Mutating a minibinder against excinuclease ABC subunit C

The target is excinuclease ABC subunit C from Candidatus Giovannonibacteria, or possibly one domain of it.

Target sequence: MYFVYVLQSQKDGIIHIGSTGNVEKRLLAHNAGKVSYTKHKKPWQLIYREEVRDKHRAFSLERFYKTPQGQSILKKKIESKSQA

Starting binder sequence: SEGEEEEDETLKLILWYLILVVAEKAGVDEESVEKAEKILDEAEAAGKSAKEAMRKMKKENPEFFRLMMREYREMERN

All structures and outcomes here are computed by a structural model, so they are plausible predictions that no measurement has confirmed.

1. Ile14, in the binder's first helix, rests against the target's Phe64 and Gln69. What happens with its isomer, Ile14→Leu? Result: Predicted affinity decreases, and the starting design remains the incumbent, the best so far. The model cannot place this candidate reliably, so there are no new contacts to inspect. As the two side chains are equal in size, the position of the branch probably matters.

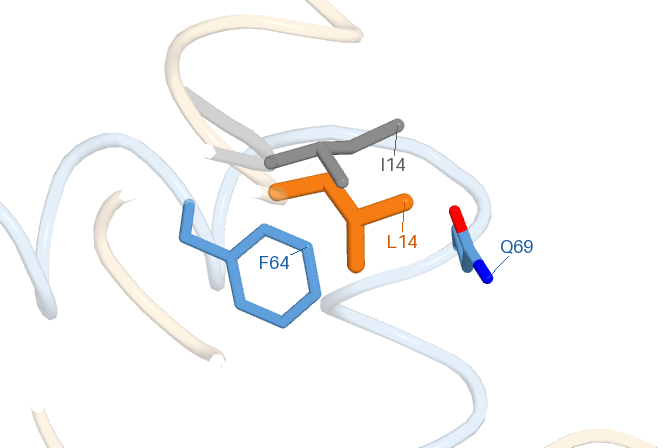
Ile14→Leu beside target Phe64 and Gln69, with the old side chain in gray, the new one in orange and target residues in blue. The close-ups each come from a single predicted structure, whose polar contacts are dashed; the text counts only contacts that most of the models share.

2. Met75, in the binder's fourth helix, lies on the target's Phe64 and Ile73. What does Met75→Gly do? Result: The modelled interaction gets weaker, and the mutation is dropped. No dependable binding pose emerges. Glycine has no side chain to cover these hydrophobic residues and also tends to loosen helices, and either could explain the loss.

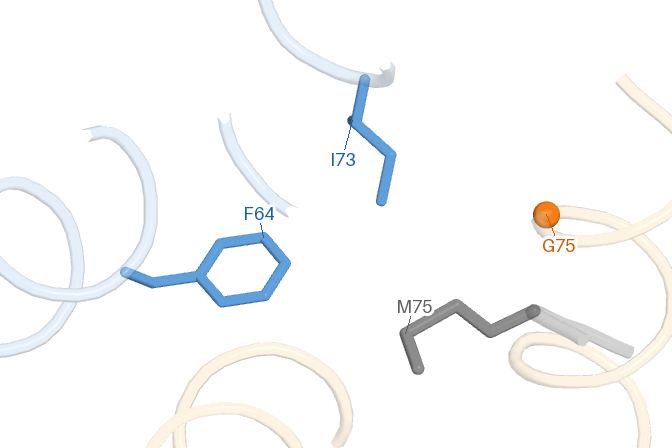
Met75→Gly with target Phe64 and Ile73.

3. Tyr17, in the binder's first helix, contacts the target's Leu61, Phe64 and Ile73. How does Tyr17→Leu fare among these hydrophobic neighbours? Result: Predicted affinity decreases sharply, so tyrosine stays. The candidate's position on the target is uncertain. Hydrophobicity alone seems insufficient, perhaps because leucine lacks tyrosine's reach, flat ring and hydroxyl.

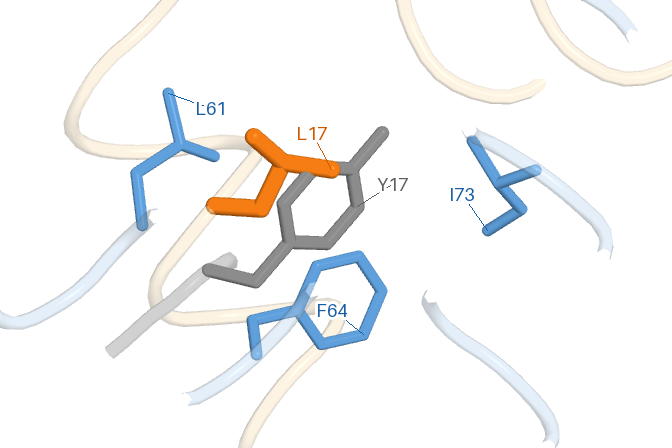
Tyr17→Leu with target Leu61, Phe64 and Ile73.

4. What if the same tyrosine undergoes Tyr17→Ile, together with Asn78→Gln at the binder's tail, where the backbone hydrogen-bonds to the target's Lys76? Result: The pair is predicted to be very damaging and is discarded. The model finds no convincing complex. The previous candidate makes loss of tyrosine the likelier cause, although this one cannot separate the two mutations.

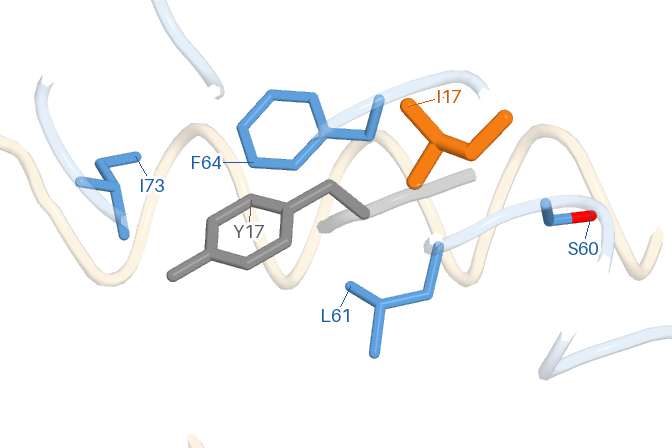
Tyr17→Ile with target Ser60, Leu61, Phe64 and Ile73.

5. Glu37, in the binder's second helix, forms a salt bridge with the target's Arg57. What comes of combining Glu37→Met with Tyr17→Leu at the hydrophobic patch? Result: The modelled interaction gets much weaker, and the incumbent stands. Again the pose is unreliable. Tyr17→Leu is already costly alone, so all we learn about the methionine is that it offers no rescue.

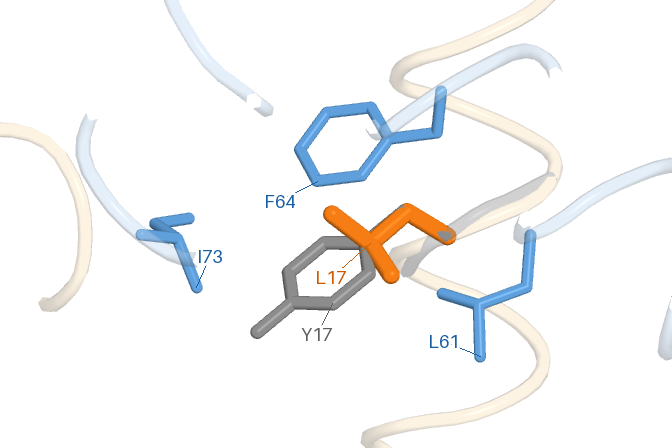
Tyr17→Leu, overlaid on the incumbent's pose, with target Leu61, Phe64 and Ile73.

6. Binder Leu20, in the first helix, touches target Arg57 and Leu61, while binder Met75 covers target Phe64 and Ile73. What follows when both become aromatic, through Leu20→Tyr and Met75→Trp? Result: This is predicted to destabilize the complex greatly, and neither mutation is kept. With no trustworthy pose, we can only infer that one or both rings may be too bulky for the available space.

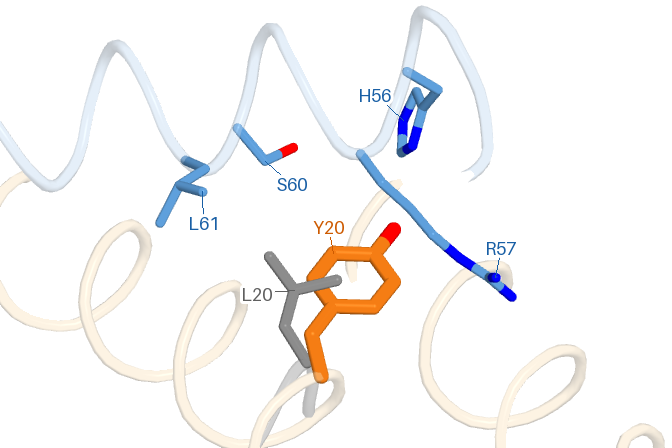
Leu20→Tyr, overlaid on the incumbent's pose, with target His56, Arg57, Ser60 and Leu61.

7. Return to the binder's Asn78 and its backbone hydrogen bond to the target's Lys76. What is the effect of Asn78→Ala? Result: The mutation is predicted to be tolerated, but it does not displace the incumbent. Alanine only grazes that lysine, which suggests that the asparagine's contact contributes little in this design.

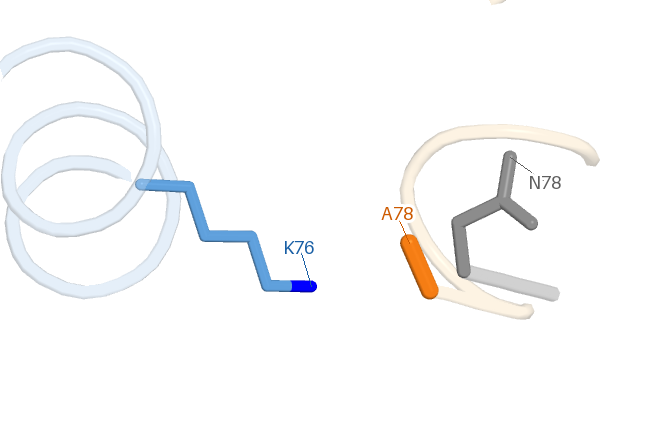
Asn78→Ala with target Lys76.

8. Leu13, in the binder's first helix, leans on target Arg63, Phe64 and Thr67, and Glu30, in its second, forms salt bridges with target Arg53 and Arg57. What if Leu13→Ala and Glu30→Asp shorten both? Result: Predicted affinity is essentially unchanged, and the incumbent stays. Ala13 keeps only target Arg63, and Asp30 pairs only with target Arg53. The contacts do not explain why these losses cost so little.

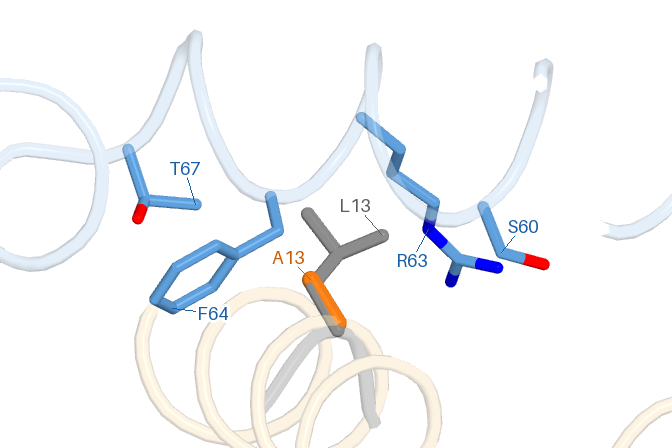
Leu13→Ala with target Ser60, Arg63, Phe64 and Thr67.

9. Asp8, in the binder's first helix, has no lasting contact with the target. What should we expect of Asp8→Ser? Result: Predicted affinity increases, and this candidate becomes the incumbent. Ser8 makes no regular contact either, and binder Glu9 loses its salt bridge to target Arg63, so the interface gives no explanation. One possibility is reduced repulsion within the binder's very acidic opening stretch.

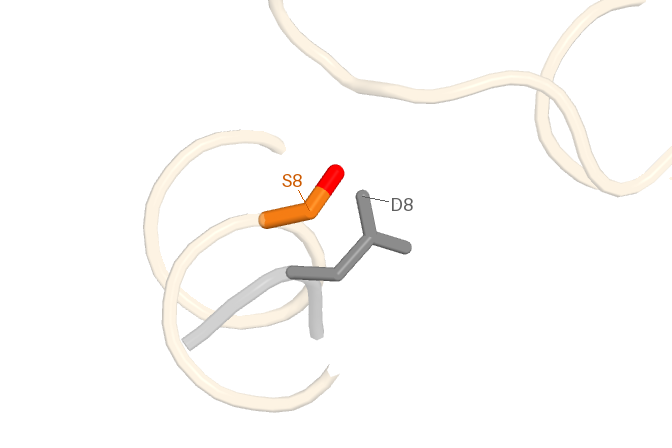
Asp8→Ser, with no target residue near enough to draw.

10. Binder Glu30 pairs with target Arg53 and Arg57, and binder Glu37 also pairs with the latter. How do Glu30→Asp and Glu37→Tyr perform together? Result: They are predicted to be severely damaging and are set aside. The model settles on no clear pose. Shortening one acid while removing the other plausibly leaves target Arg57 short of partners, though the added ring could also be responsible.

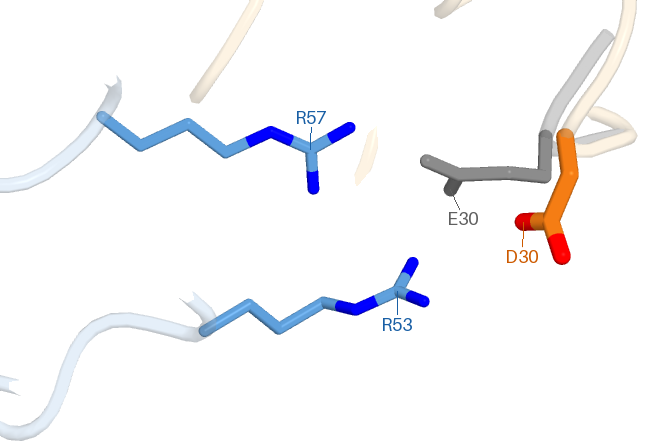
Glu30→Asp, overlaid on the incumbent's pose, with target Arg53 and Arg57.

11. In the incumbent, binder Leu13 touches target Arg63 and Thr67, and binder Leu20 touches target Arg57 and Leu61. What happens when Leu13→Ile and Leu20→Val move both branch points nearer the backbone? Result: The modelled interaction gets stronger, and both mutations are carried forward. Ile13 adds target Phe64 to its partners, while Val20 keeps those of the leucine. Elsewhere, binder Glu24 gains a salt bridge to target Arg57, and binder Glu30 and Met75 settle against target Arg53 and Phe64, respectively. Binder Ile14, Trp16 and Tyr17 lose touch with target Gln69, Ser60 and Ile73, in that order. The helix may be seating itself better, but neither mutation can take sole credit.

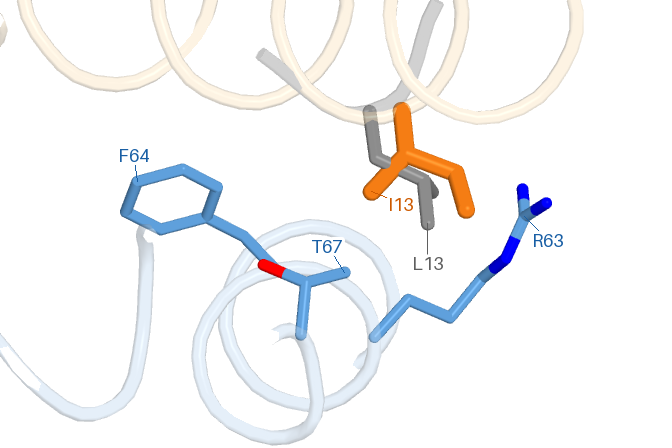
Leu13→Ile with target Arg63, Phe64 and Thr67.

12. The binder's Asn78 now simply rests against the target's Lys76. What does Asn78→Gln do by itself? Result: It is predicted to stabilize the complex and joins the incumbent. Gln78 lies against the lysine and also hydrogen-bonds to it through the backbone, while binder Glu30 loses its packing against target Arg53. The longer side chain may position the tail better. Since alanine is tolerated here in candidate 7, the hydrogen bond is unlikely to be the whole explanation.

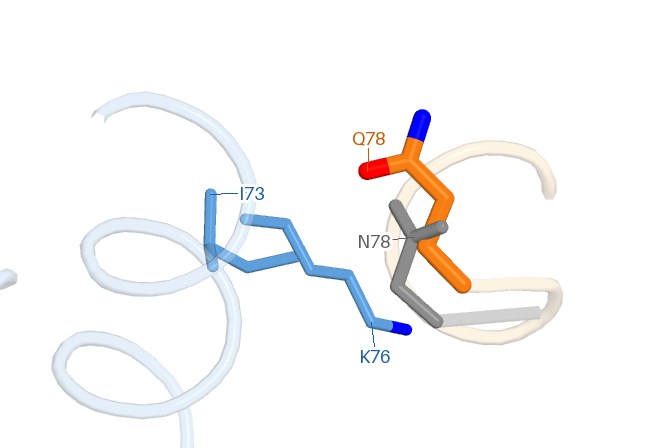
Asn78→Gln with target Ile73 and Lys76.

13. Neither Glu9, in the binder's first helix, nor Lys25, in the loop after it, now touches the target consistently. What if Glu9→Gln and Lys25→Asn neutralize both? Result: The combination is predicted to be advantageous, giving a new incumbent. Neither new residue engages the target, but binder Glu24 now nestles against target Arg57. A shift in the neighbouring loop could account for this, although the two mutations are not separated.

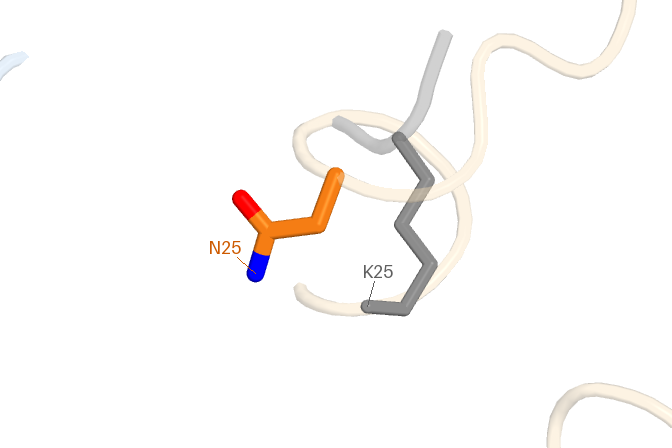
Lys25→Asn, with no target residue within drawing range.

14. In the binder's second helix, Val33 just brushes the target's Arg57, and Glu34 has no persistent target partner. What do Val33→Ala and the charge reversal Glu34→Arg bring? Result: Predicted affinity increases, and both enter the incumbent. Ala33 still only skims target Arg57, and Arg34 puts a like charge near it, which is normally unfavorable. However, binder Glu37 regains its salt bridge to that target arginine, and binder Tyr17 picks up target Tyr65. These indirect gains may outweigh the repulsion, but we cannot tell which mutation produces them.

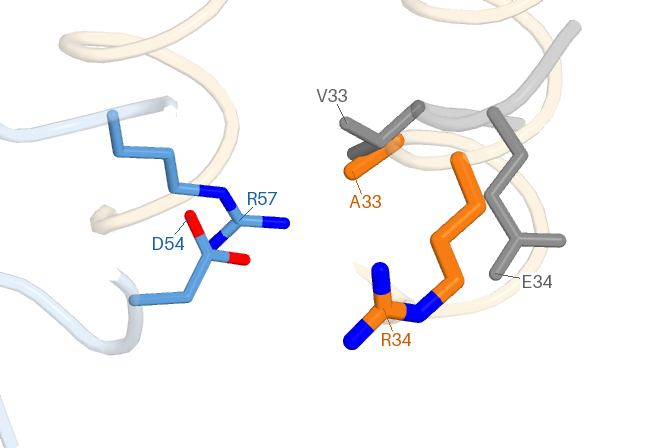
Val33→Ala and Glu34→Arg with target Asp54 and Arg57.

15. The binder's Ala33 is at the very edge of contact with the target's Arg57. How does a longer, polar side chain do there, with Ala33→Gln? Result: The modelled interaction gets far weaker, so alanine is retained. The candidate cannot be placed with confidence. Given that valine and alanine both fit, glutamine probably crowds that arginine or disturbs the binder's own packing.

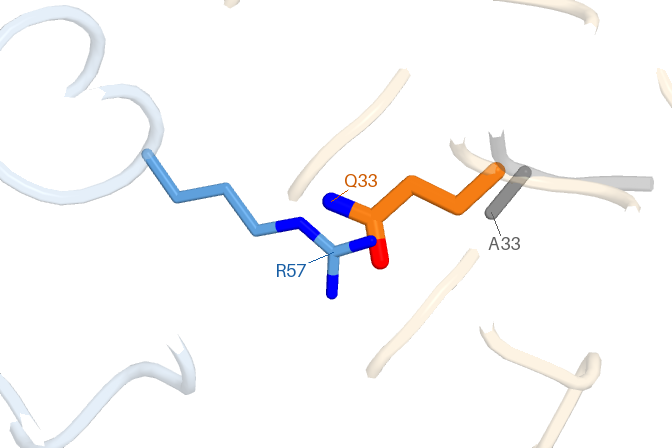
Ala33→Gln, overlaid on the incumbent's pose, with target Arg57.

16. Binder Tyr17 now lies against target Leu61, Phe64 and Tyr65 and hydrogen-bonds to target Lys77. Binder Glu30 rests on target Arg53 and forms salt bridges with it and target Arg57. What is the outcome of Tyr17→Met with Glu30→Ile? Result: Predicted affinity decreases steeply, and the incumbent holds. No credible pose is found. Methionine lacks the ring and hydroxyl, and isoleucine cannot form salt bridges, so either or both may be at fault.

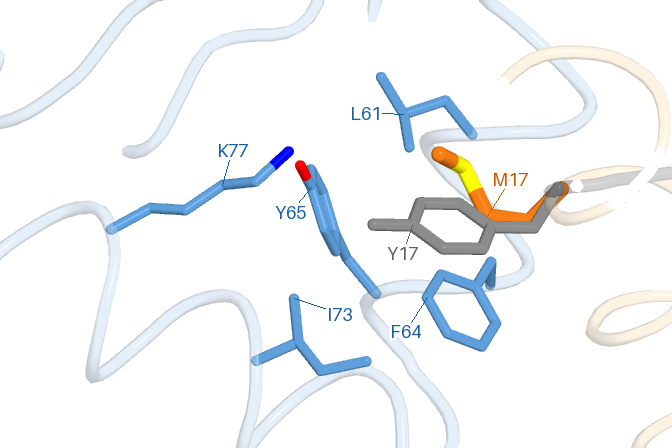
Tyr17→Met with target Leu61, Phe64, Tyr65, Ile73 and Lys77.

17. Binder Val20 sits on target Arg57 and Leu61, while binder Glu30 bridges target Arg53 and Arg57. What about Val20→Tyr with Glu30→Lys? Result: The pair is predicted to destabilize the complex markedly and is rejected. Tyr20 retains only target Leu61, and Lys30 finds no stable partner. Binder Trp16 shifts from target His56 to target Arg57 and Ser60, binder Tyr17 loses target Tyr65 and Lys77, and binder Ile14 regains target Gln69. The ring may push the helix out of place, consistent with candidate 6, and the arginines probably repel the lysine, but neither effect is isolated.

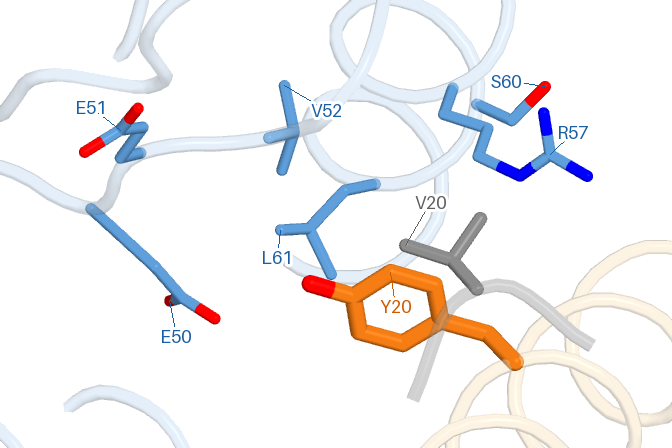
Val20→Tyr with target residues including Val52, Arg57, Ser60 and Leu61.

18. Gln9, in the binder's first helix, makes no sustained contact with the target. What happens when Gln9→Lys adds a positive charge? Result: The modelled interaction stays about the same, and glutamine is kept. Lys9 likewise has no regular partner, which probably explains the indifference.

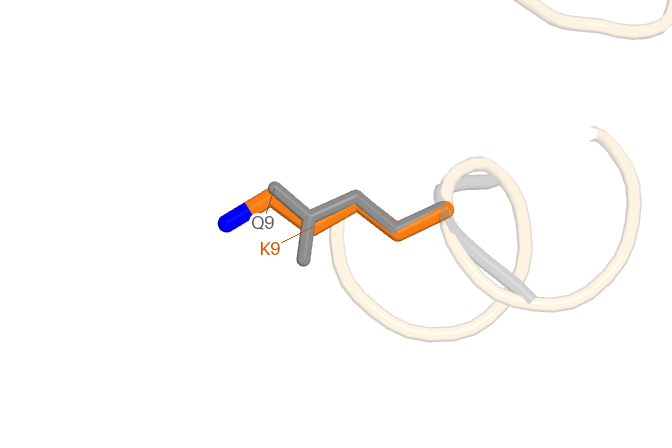
Gln9→Lys, with no target residue close enough to show.

19. Trp16, in the binder's first helix, lies against the target's His56, and the backbone of binder Gln78 hydrogen-bonds to the target's Lys76. How does Trp16→Arg fare with the reversion Gln78→Asn? Result: The candidate is predicted to be damaging, leaving the incumbent in place. Arg16 sits near the like-charged target Arg63, Asn78 touches the lysine without the hydrogen bond, and binder Glu37 loses its salt bridge to target Arg57. Candidate 12 suggests that the reversion carries a cost, and exchanging aromatic packing for repulsion may add to it.

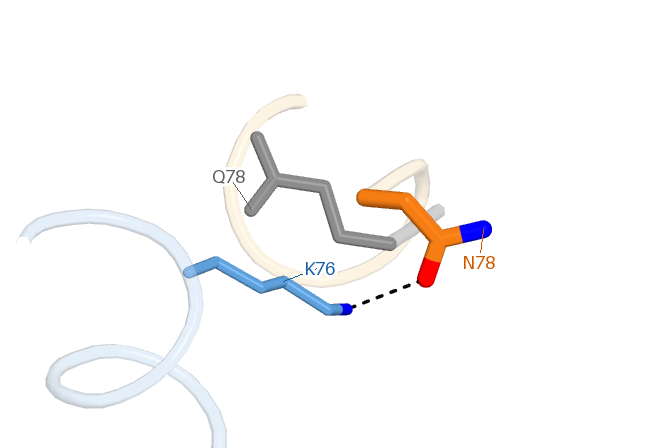
Gln78→Asn with target Lys76.

The best design overall is candidate 14, whose predicted affinity is far above that of the start. It carries Asp8→Ser, Glu9→Gln, Leu13→Ile, Leu20→Val, Lys25→Asn, Val33→Ala, Glu34→Arg and Asn78→Gln.

Final binder sequence: SEGEEEESQTLKIILWYLIVVVAENAGVDEESARKAEKILDEAEAAGKSAKEAMRKMKKENPEFFRLMMREYREMERQ

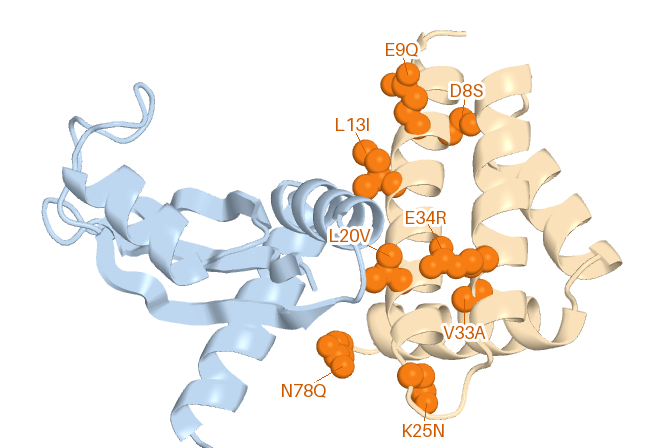
The whole final complex, with the target in pale blue, the binder in pale orange and side chains that differ from the start as orange spheres.

What, then, does this target want from a binder? The predictions favor closely fitted hydrophobic cover over the target's Leu61, Phe64, Tyr65 and Ile73. The binder's Tyr17 is central, combining aromatic packing with a hydrogen bond to target Lys77, and every candidate lacking it is predicted to bind far more weakly. Around it, the binder does better with isoleucine than leucine at 14, and with methionine than glycine at 75. Binder Ile13 and Val20 are favored as a pair, and binder Trp16 appears worth keeping against target His56.

The predictions also favor acids facing the target's Arg53 and Arg57. The binder's Glu24, Glu30 and Glu37 all form salt bridges with target Arg57. Binder Glu30 also pairs with target Arg53, while binder Glu24 rests on target Val52 and Arg53 and hydrogen-bonds to the latter's backbone. A small residue suits binder position 33, and glutamine suits position 78, beside target Lys76. Removing charges outside the interface, at binder position 8 and jointly at 9 and 25, helps for less evident reasons.

The clearest things to avoid in the binder, according to the predictions, are an aliphatic replacement for Tyr17 and a side chain as long as glutamine at 33. On the weaker evidence of paired mutations, they also argue against tyrosine at 20, arginine at 16, and giving up the negative charge at 30 or 37.